Side-chain replacements in a calmodulin minibinder

The target was human calmodulin-3, a calcium sensor whose two lobes wrap around helices in its partner proteins. The site spanned both lobes and consisted mostly of helices, with methionine, phenylalanine and aliphatic side chains bordered by glutamates.

Target sequence: ADQLTEEQIAEFKEAFSLFDKDGDGTITTKELGTVMRSLGQNPTEAELQDMINEVDADGNGTIDFPEFLTMMARKMKDTDSEEEIREAFRVFDKDGNGYISAAELRHVMTNLGEKLTDEEVDEMIREADIDGDGQVNYEEFVQMMTAK

The starting design, a helical minibinder of 68 residues: PSFISLMLDKAEEYLIKKYGEKYRPLIKSVVIIGKKLAKLMGSDSLMDAFYIIYYVIRAVRNMIRRLQ

Computed backbone of the complex, before any changes:
């Protein structure tokens, strides 16, 4: 079976840790509920249980980190995440040239409800524009998101 | 705002604390892209939250490594 690299495991542990505030290596419905309420949401106990159940393969009502890793490795193997991410960017590359201009990026961010100043958009372009041509090469972003 | 979007705000705070304020613009850019991906996937499940957060963390690490 395909195995996660040490860096992938560390990155998943960082993500897991956002929910595991006690650091005990498990996520319970209580902890999940605490996190969601801190974000302004108000889930029912049934909703919390349903969320836990989608990850809890052995049905013990909690998520532990080794079990979580197993489920995520399976999801990554069954999903072509690189192609999914690439397809998401293609929606906004109407010319099909592999680049997103600053204007296209600004338009997309506004449609997502993000209110960015012109300086913030320019900075996003600058950070993502490795070639220095004033456009965002989304293939580089896809590779940075999916690199092992 | 969606659950995943709010969790990505938490991930942003974590990453800024981890790497330092000088990387705040870079981290914010990656997080916003992650929010776009979550919206395009139509996702608000816990599994998809873990998935998106993982890719944001990976992207930030890789971009910072390229600057070193």
């Amino acid at each position: 079976a395909d195995q996660l690299t040490e860096e992938q495991i560390a990155e998943f542990k960082e993500a897991f840790s956002l929910f595991d505030k006690d650091g005990d290596g498990t996520i319970t419905t209580k902890e999940l509920g605490t996190v969601m309420r801190s974000l302004g949401q108000n889930p029912t106990e049934a909703e919390l249980q349903d969320m836990i159940n989608e990850v809890d393969a052995d049905g013990n009502g909690t998520i532990d980190f080794p079990e979580f890793l197993t489920m995520m490795a399976r999801k990554m193997k069954d999903t072509d995440s690189e192609e999914e991410i690439r397809e998401a960017f293609r929606v906004f590359d109407k010319d099909g040239n592999g680049y997103i201009s600053a204007a296209e990026l600004r338009h997309v961010m506004t449609n997502l409800g993000e209110k960015l100043t012109d300086e913030e958009v320019d900075e996003m372009i600058r950070e993502a524009d490795i070639d220095g041509d004033g456009q965002v090469n989304y293939e580089e972003f896809v590779q940075m998101m999916t690199a092992k | 705002p969606s659950f995943i979007s709010l969790m990505l705000d938490k991930a942003e705070e974590y990453l800024i604390k981890k790497y330092g304020e000088k990387y705040r613009p870079l981290i914010k850019s990656v997080v916003i892209i992650g929010k776009k991906l979550a919206k395009l996937m139509g996702s608000d499940s816990l599994m998809d939250a873990f998935y998106i957060i993982y890719y944001v963390i990976r992207a930030v690490r890789n971009m910072i490594r390229r600057l070193q």

All structures and binding changes here were computed, and none was measured in the lab. Each step was made on the best design so far, called the baseline, and compared with it.

Step 1 was R58Y, for which the model predicted impaired binding. This put an aromatic ring in place of a positive charge on binder helix 3. Neither version could be placed reliably on the target, so contacts could not explain the result. R58 stayed.

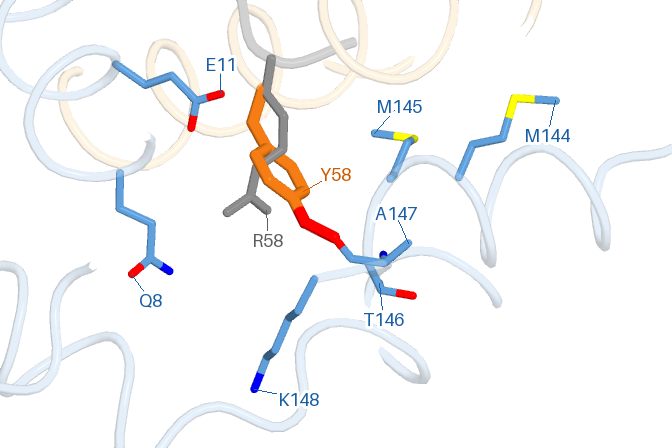
R58Y, with the old side chain in gray, the new one in orange and target residues including E11 and M145 in blue. Each close-up shows one of several predicted models, with close polar atoms joined by dashes; the text follows the consensus of the predictions, so the two can differ.

With F50I in place on helix 3 in step 2, the binder was predicted to outbind the baseline. The complex now had a credible arrangement, with I50 against target A15, F19 and F68 in the N-terminal lobe. A smaller, branched hydrophobe may have fitted between those rings more easily than another phenylalanine. F50I was carried forward.

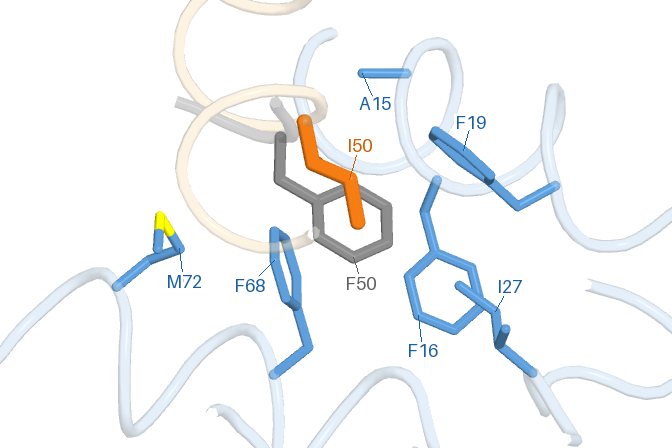
F50I among target A15, F16, F19 and F68.

In step 3, the M47Y variant showed essentially unchanged predicted binding. On helix 3, methionine had touched target V55, M71, M72 and K75, and tyrosine retained all but V55. The patch seemed to accept either large side chain, and the replacement was not kept.

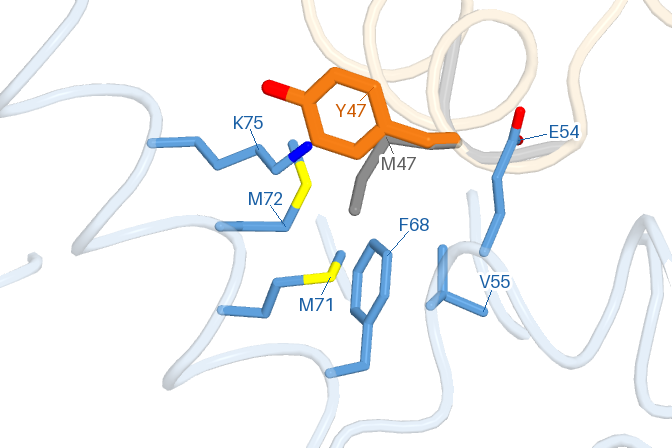
M47Y beside target V55, M71, M72 and K75.

Step 4 combined A11Y and Y54S, and the binder's hold was expected to loosen greatly. A11 on helix 1 had only grazed target L18, while Y54 on helix 3 had hydrogen-bonded to target Q8 and lain against E11 and F12. The variant had no dependable placement. Crowding at 11 or losing the ring at 54 could have been responsible, and both replacements were dropped.

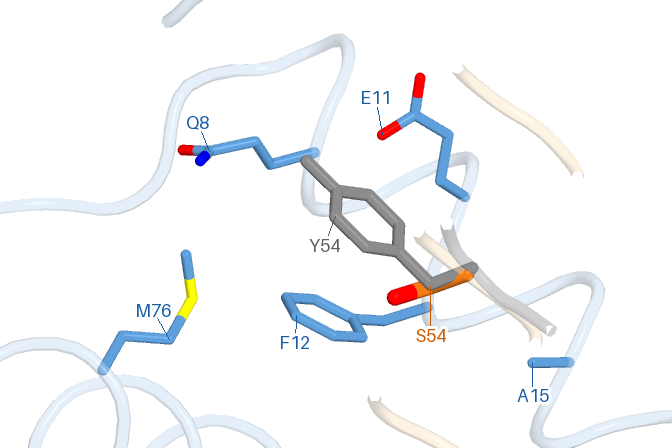
Y54S near target Q8, E11 and F12.

For K10L in step 5, model output indicated about the same binding. Lysine on helix 1 had sat near the like charge of target K21, whereas leucine met target L39. Binder L6 and M7 lost their own contacts with L39, however, perhaps offsetting any benefit. The baseline kept K10.

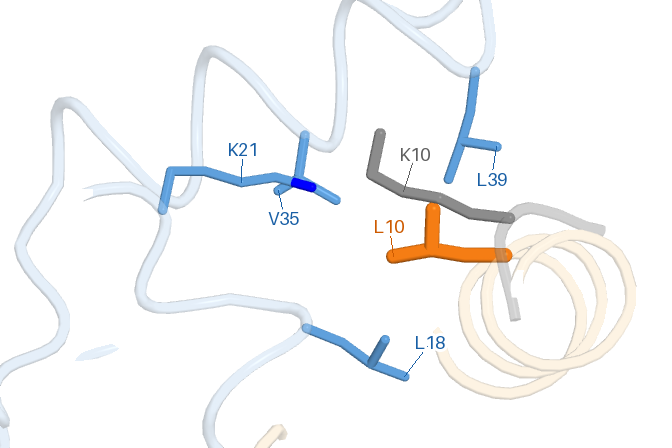
K10L with target L18, K21, V35 and L39.

With F3L in step 6, the modelled binder underperformed the baseline. F3, near the start of helix 1, had nestled among target F19, L32, M36 and M51, and the leucine variant could not be positioned with confidence. Leucine is also hydrophobic, so this pocket probably needed the ring's size or flat face. F3 was retained.

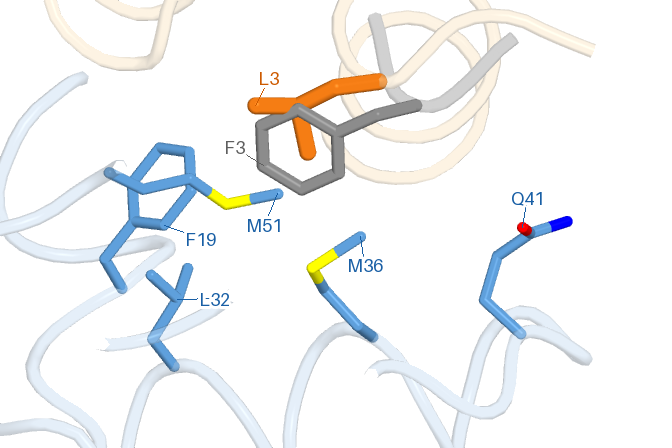
F3L among target F19, L32, M36 and M51.

The M47Y and Y54E variant of step 7 showed reduced predicted binding and was discarded. No reliable complex remained to compare with the packing of M47 around target M71 or Y54 around target F12. Since M47Y alone had been neutral, suspicion fell on Y54E, which removed a ring and brought an acid toward target E11.

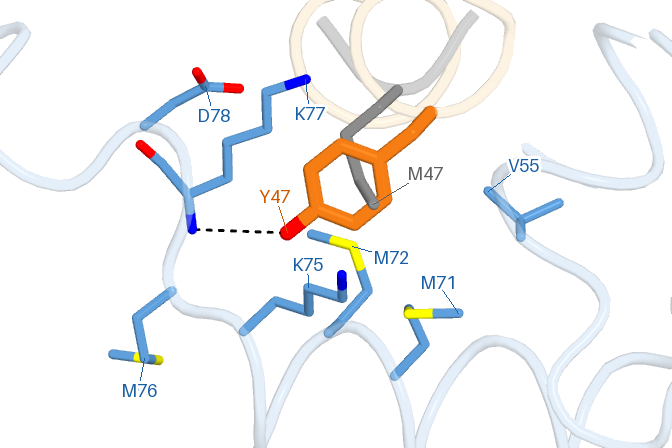
M47Y near target M71, M72, K75 and M76.

With P25H in step 8, the binder's grip was expected to hold about steady. Proline on helix 2 had rested on target E123. Histidine added a hydrogen bond to it and reached target M124 and E127, but the extra contacts brought no clear advantage, and P25 stayed.

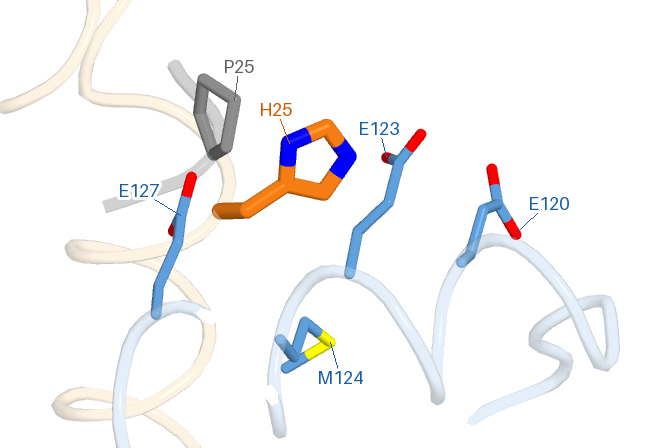
P25H beside target E123, M124 and E127.

Model output for Y55L, step 9, showed little change in binding. Leucine on helix 3 preserved the packing against target I85 and M145 but gave up tyrosine's hydrogen bond to S81 and its contact with T146. The hydrophobic part of the interaction was apparently sufficient. The baseline kept Y55.

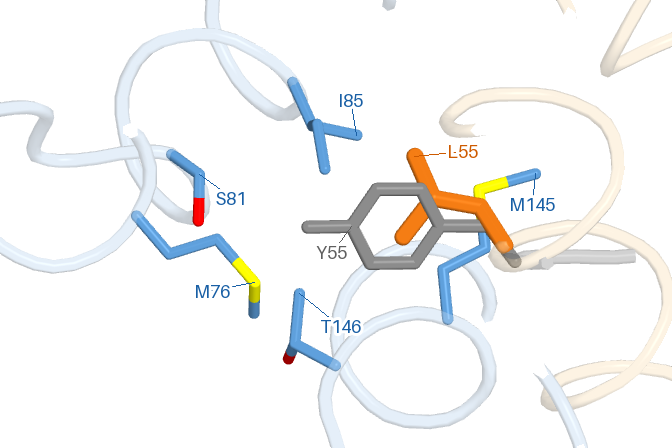
Y55L with target S81, I85, M145 and T146.

With N62V in step 10, the modelled binder probably underperformed the baseline. Asparagine on helix 3 had hydrogen-bonded to the backbone of target M144, while valine could only lean against that residue. Binder Y55 and R58 also lost hydrogen bonds, suggesting a disturbance of the nearby polar contacts. N62 remained.

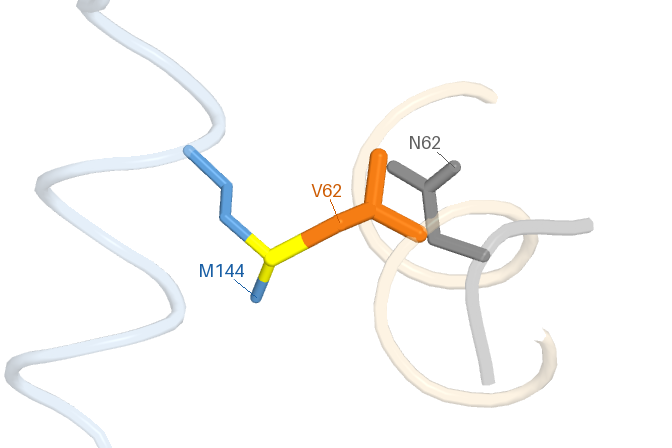
N62V next to target M144.

In step 11, the Y14E variant showed reduced predicted binding. The tyrosine on binder helix 1 had hydrogen-bonded to target E14 and covered target L18, and without it the model found no convincing arrangement. Glutamate likely sacrificed that packing while setting one acid against another. It was not kept.

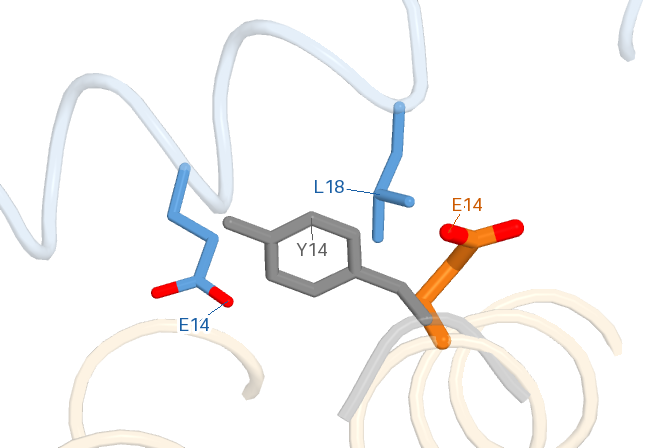
Binder Y14E beside target E14 and L18.

Step 12 introduced L26R, and the predicted hold stayed about level. Leucine on helix 2 had touched target E127, and arginine added a salt bridge to it. Such pairs often gain little when they compete with water, and binder M63 also lost contact with target F141. L26 stayed.

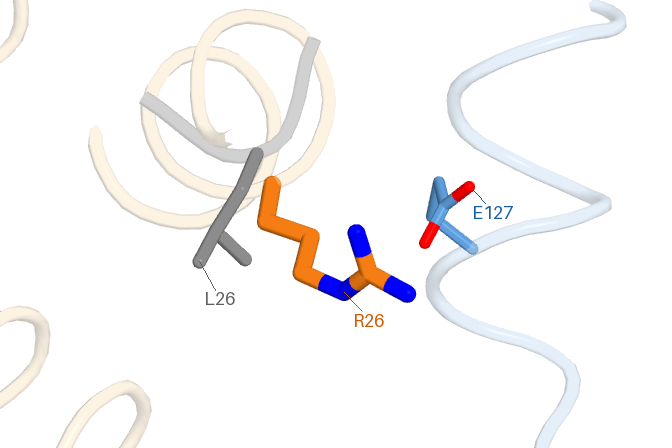
L26R next to target E127.

For L40I in step 13, the model reported essentially unaltered binding. Leucine on helix 2 had met only target A88, whereas isoleucine also reached V91, F92 and L112. Binder I32 and I33 meanwhile lost contact with target M109 and F141, respectively, so packing may simply have been redistributed. The baseline was unchanged.

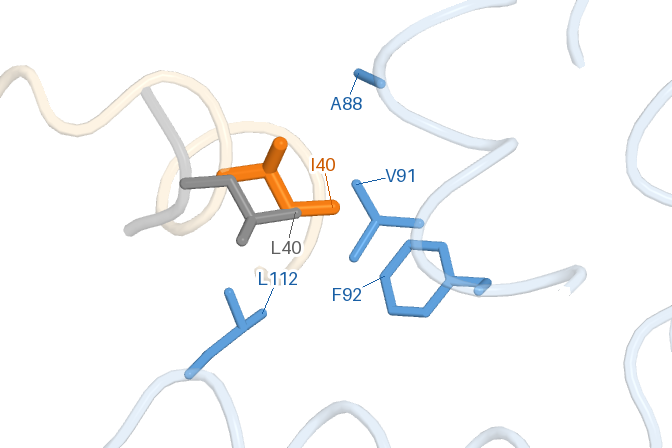
L40I among target A88, V91, F92 and L112.

With I57R in step 14, the binder was predicted to fall far below the baseline. Isoleucine on helix 3 had lain against target E11, E14 and A15, and the arginine variant lacked a trustworthy placement. Despite the neighboring acids, the spot over A15 seemed to call for a compact nonpolar group. I57 was retained.

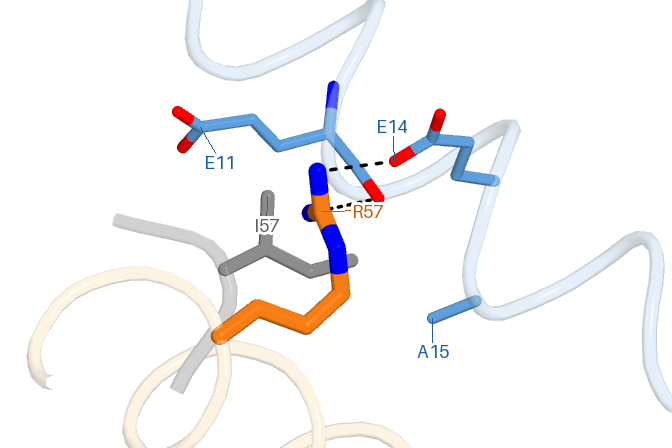
I57R near target E11, E14 and A15.

The K36E variant in step 15 showed slightly improved predicted binding. Lysine on helix 2 had contacted target F92 and L112, and glutamate kept only F92. Elsewhere, binder Y51 gained a hydrogen bond to target E84, and binder K28 reached target L116. The local contacts did not explain the small gain. K36E joined F50I in the baseline.

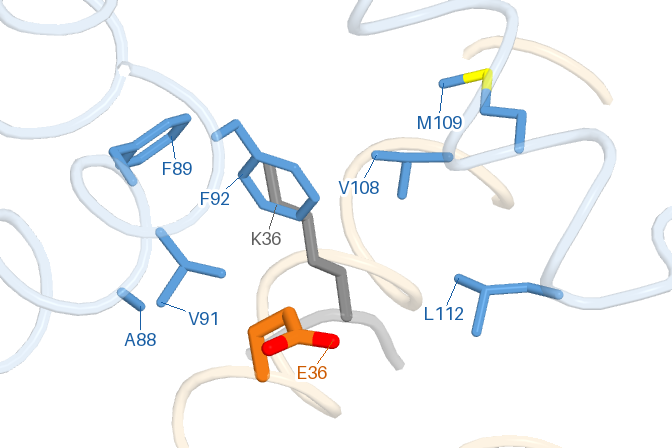
K36E with target V91, F92 and L112.

Step 16 paired S29F with A59G, and the binder's hold was expected to tighten greatly. Serine on helix 2 had touched only target M124, whereas phenylalanine occupied a pocket in the C-terminal lobe lined by F89, L105, M124, A128, V136 and F141. On helix 3, glycine kept just a trace of alanine's contact with target M145. Filling the pocket was the likelier cause, although neither replacement was tested alone. Both were carried forward.

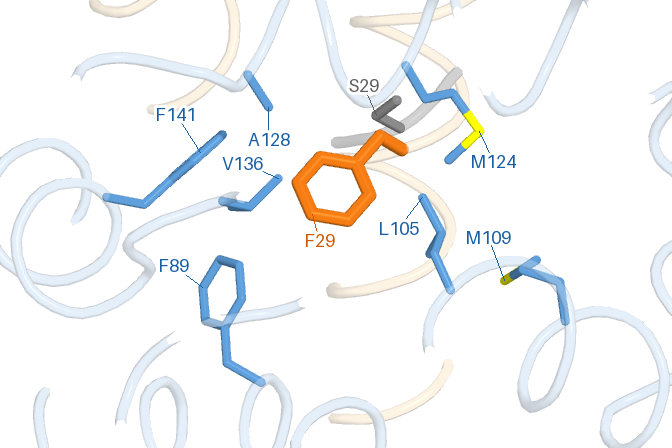
S29F among target F89, L105, M124, V136 and F141.

Model output for Y54E with Y55L, step 17, indicated slightly impaired binding. E54 still touched target E11 and F12, but it lost Q8 and M76 and put a negative charge near E11. L55 again kept target I85 and M145 without the bond to S81. Y55L had been neutral on an earlier baseline, making the acid the more plausible liability. Neither was kept.

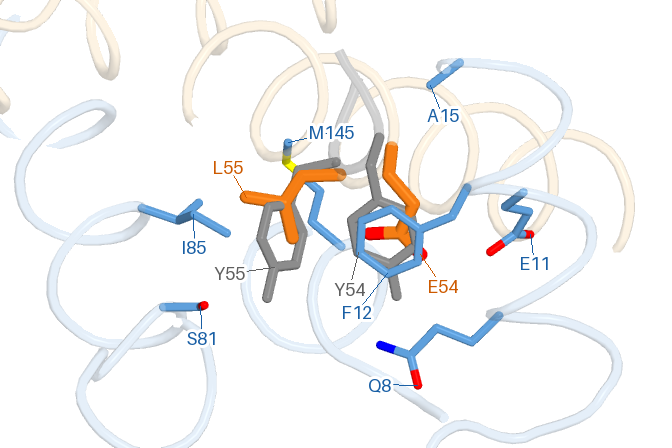
Y54E and Y55L with target Q8, E11, F12, S81, I85 and M145.

With L6K and M47E in step 18, the modelled binder underperformed the baseline. Lysine on helix 1 retained leucine's contacts with target L39 and Q41 and added a hydrogen bond to the L39 backbone. Glutamate formed a salt bridge with target K75 but lost methionine's contact with M71. Stripping water from these charges may have cost more than the new bonds returned, though their effects were not separated. Both were dropped.

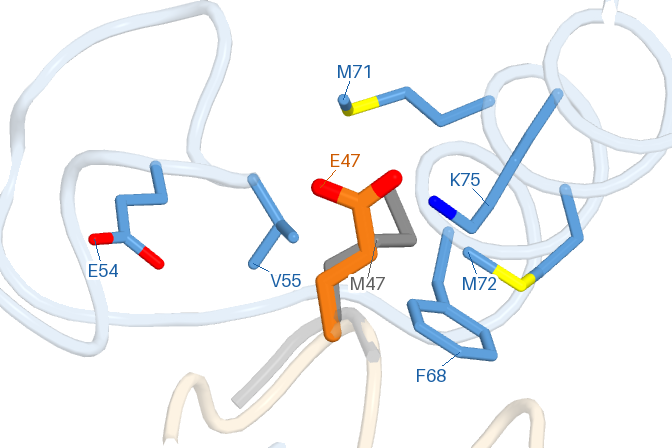
M47E beside target V55, M71, M72 and K75.

The best design overall came from step 16 and carried S29F, K36E, F50I and A59G. Its predicted binding was far better than that of the starting design, with moderate confidence in the modelled interface.

Final sequence: PSFISLMLDKAEEYLIKKYGEKYRPLIKFVVIIGKELAKLMGSDSLMDAIYIIYYVIRGVRNMIRRLQ

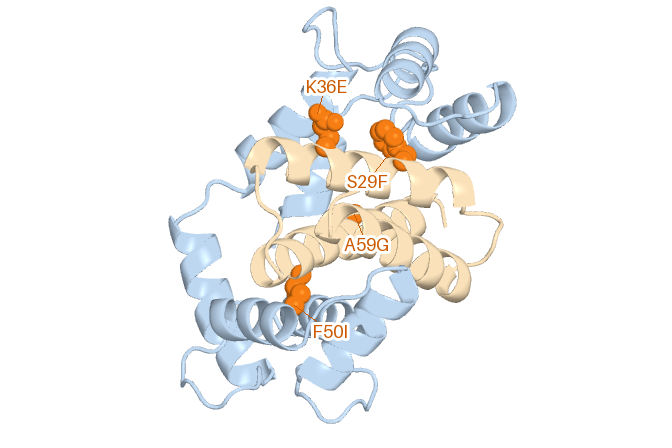
The whole final complex, with the target in pale blue, the binder in pale orange and side chains that differ from the start as orange spheres.

Taken together, the predictions favored a binder with well-fitted hydrophobic side chains in both lobes. In the N-terminal lobe, that meant phenylalanine at binder position 3 and the more compact isoleucine at 50 and 57. In the C-terminal lobe, it meant phenylalanine at 29, with the caveat that it was only seen alongside G59.

Around those anchors, the predictions favored binder residues that combined packing with polar bonds: tyrosine at 14 and probably 54, arginine at 58, which paired with target E11 in the final model, and probably asparagine at 62 against the target backbone. Glutamate at 36 was a slight preference. Binder positions 10, 25, 26, 40 and 55 each tolerated the alternative tried, and 47 accepted tyrosine as well as methionine.

The changes to avoid, on these predictions, were shrinking the ring at binder position 3, restoring the ring at 50, and putting charge in place of packing at 14 or 57, and probably at 54. The paired charges at 6 and 47 were also disfavored. Although this target is rich in acids, an added salt bridge or hydrogen bond was no guarantee of better predicted binding, and nonpolar fit appeared to matter more.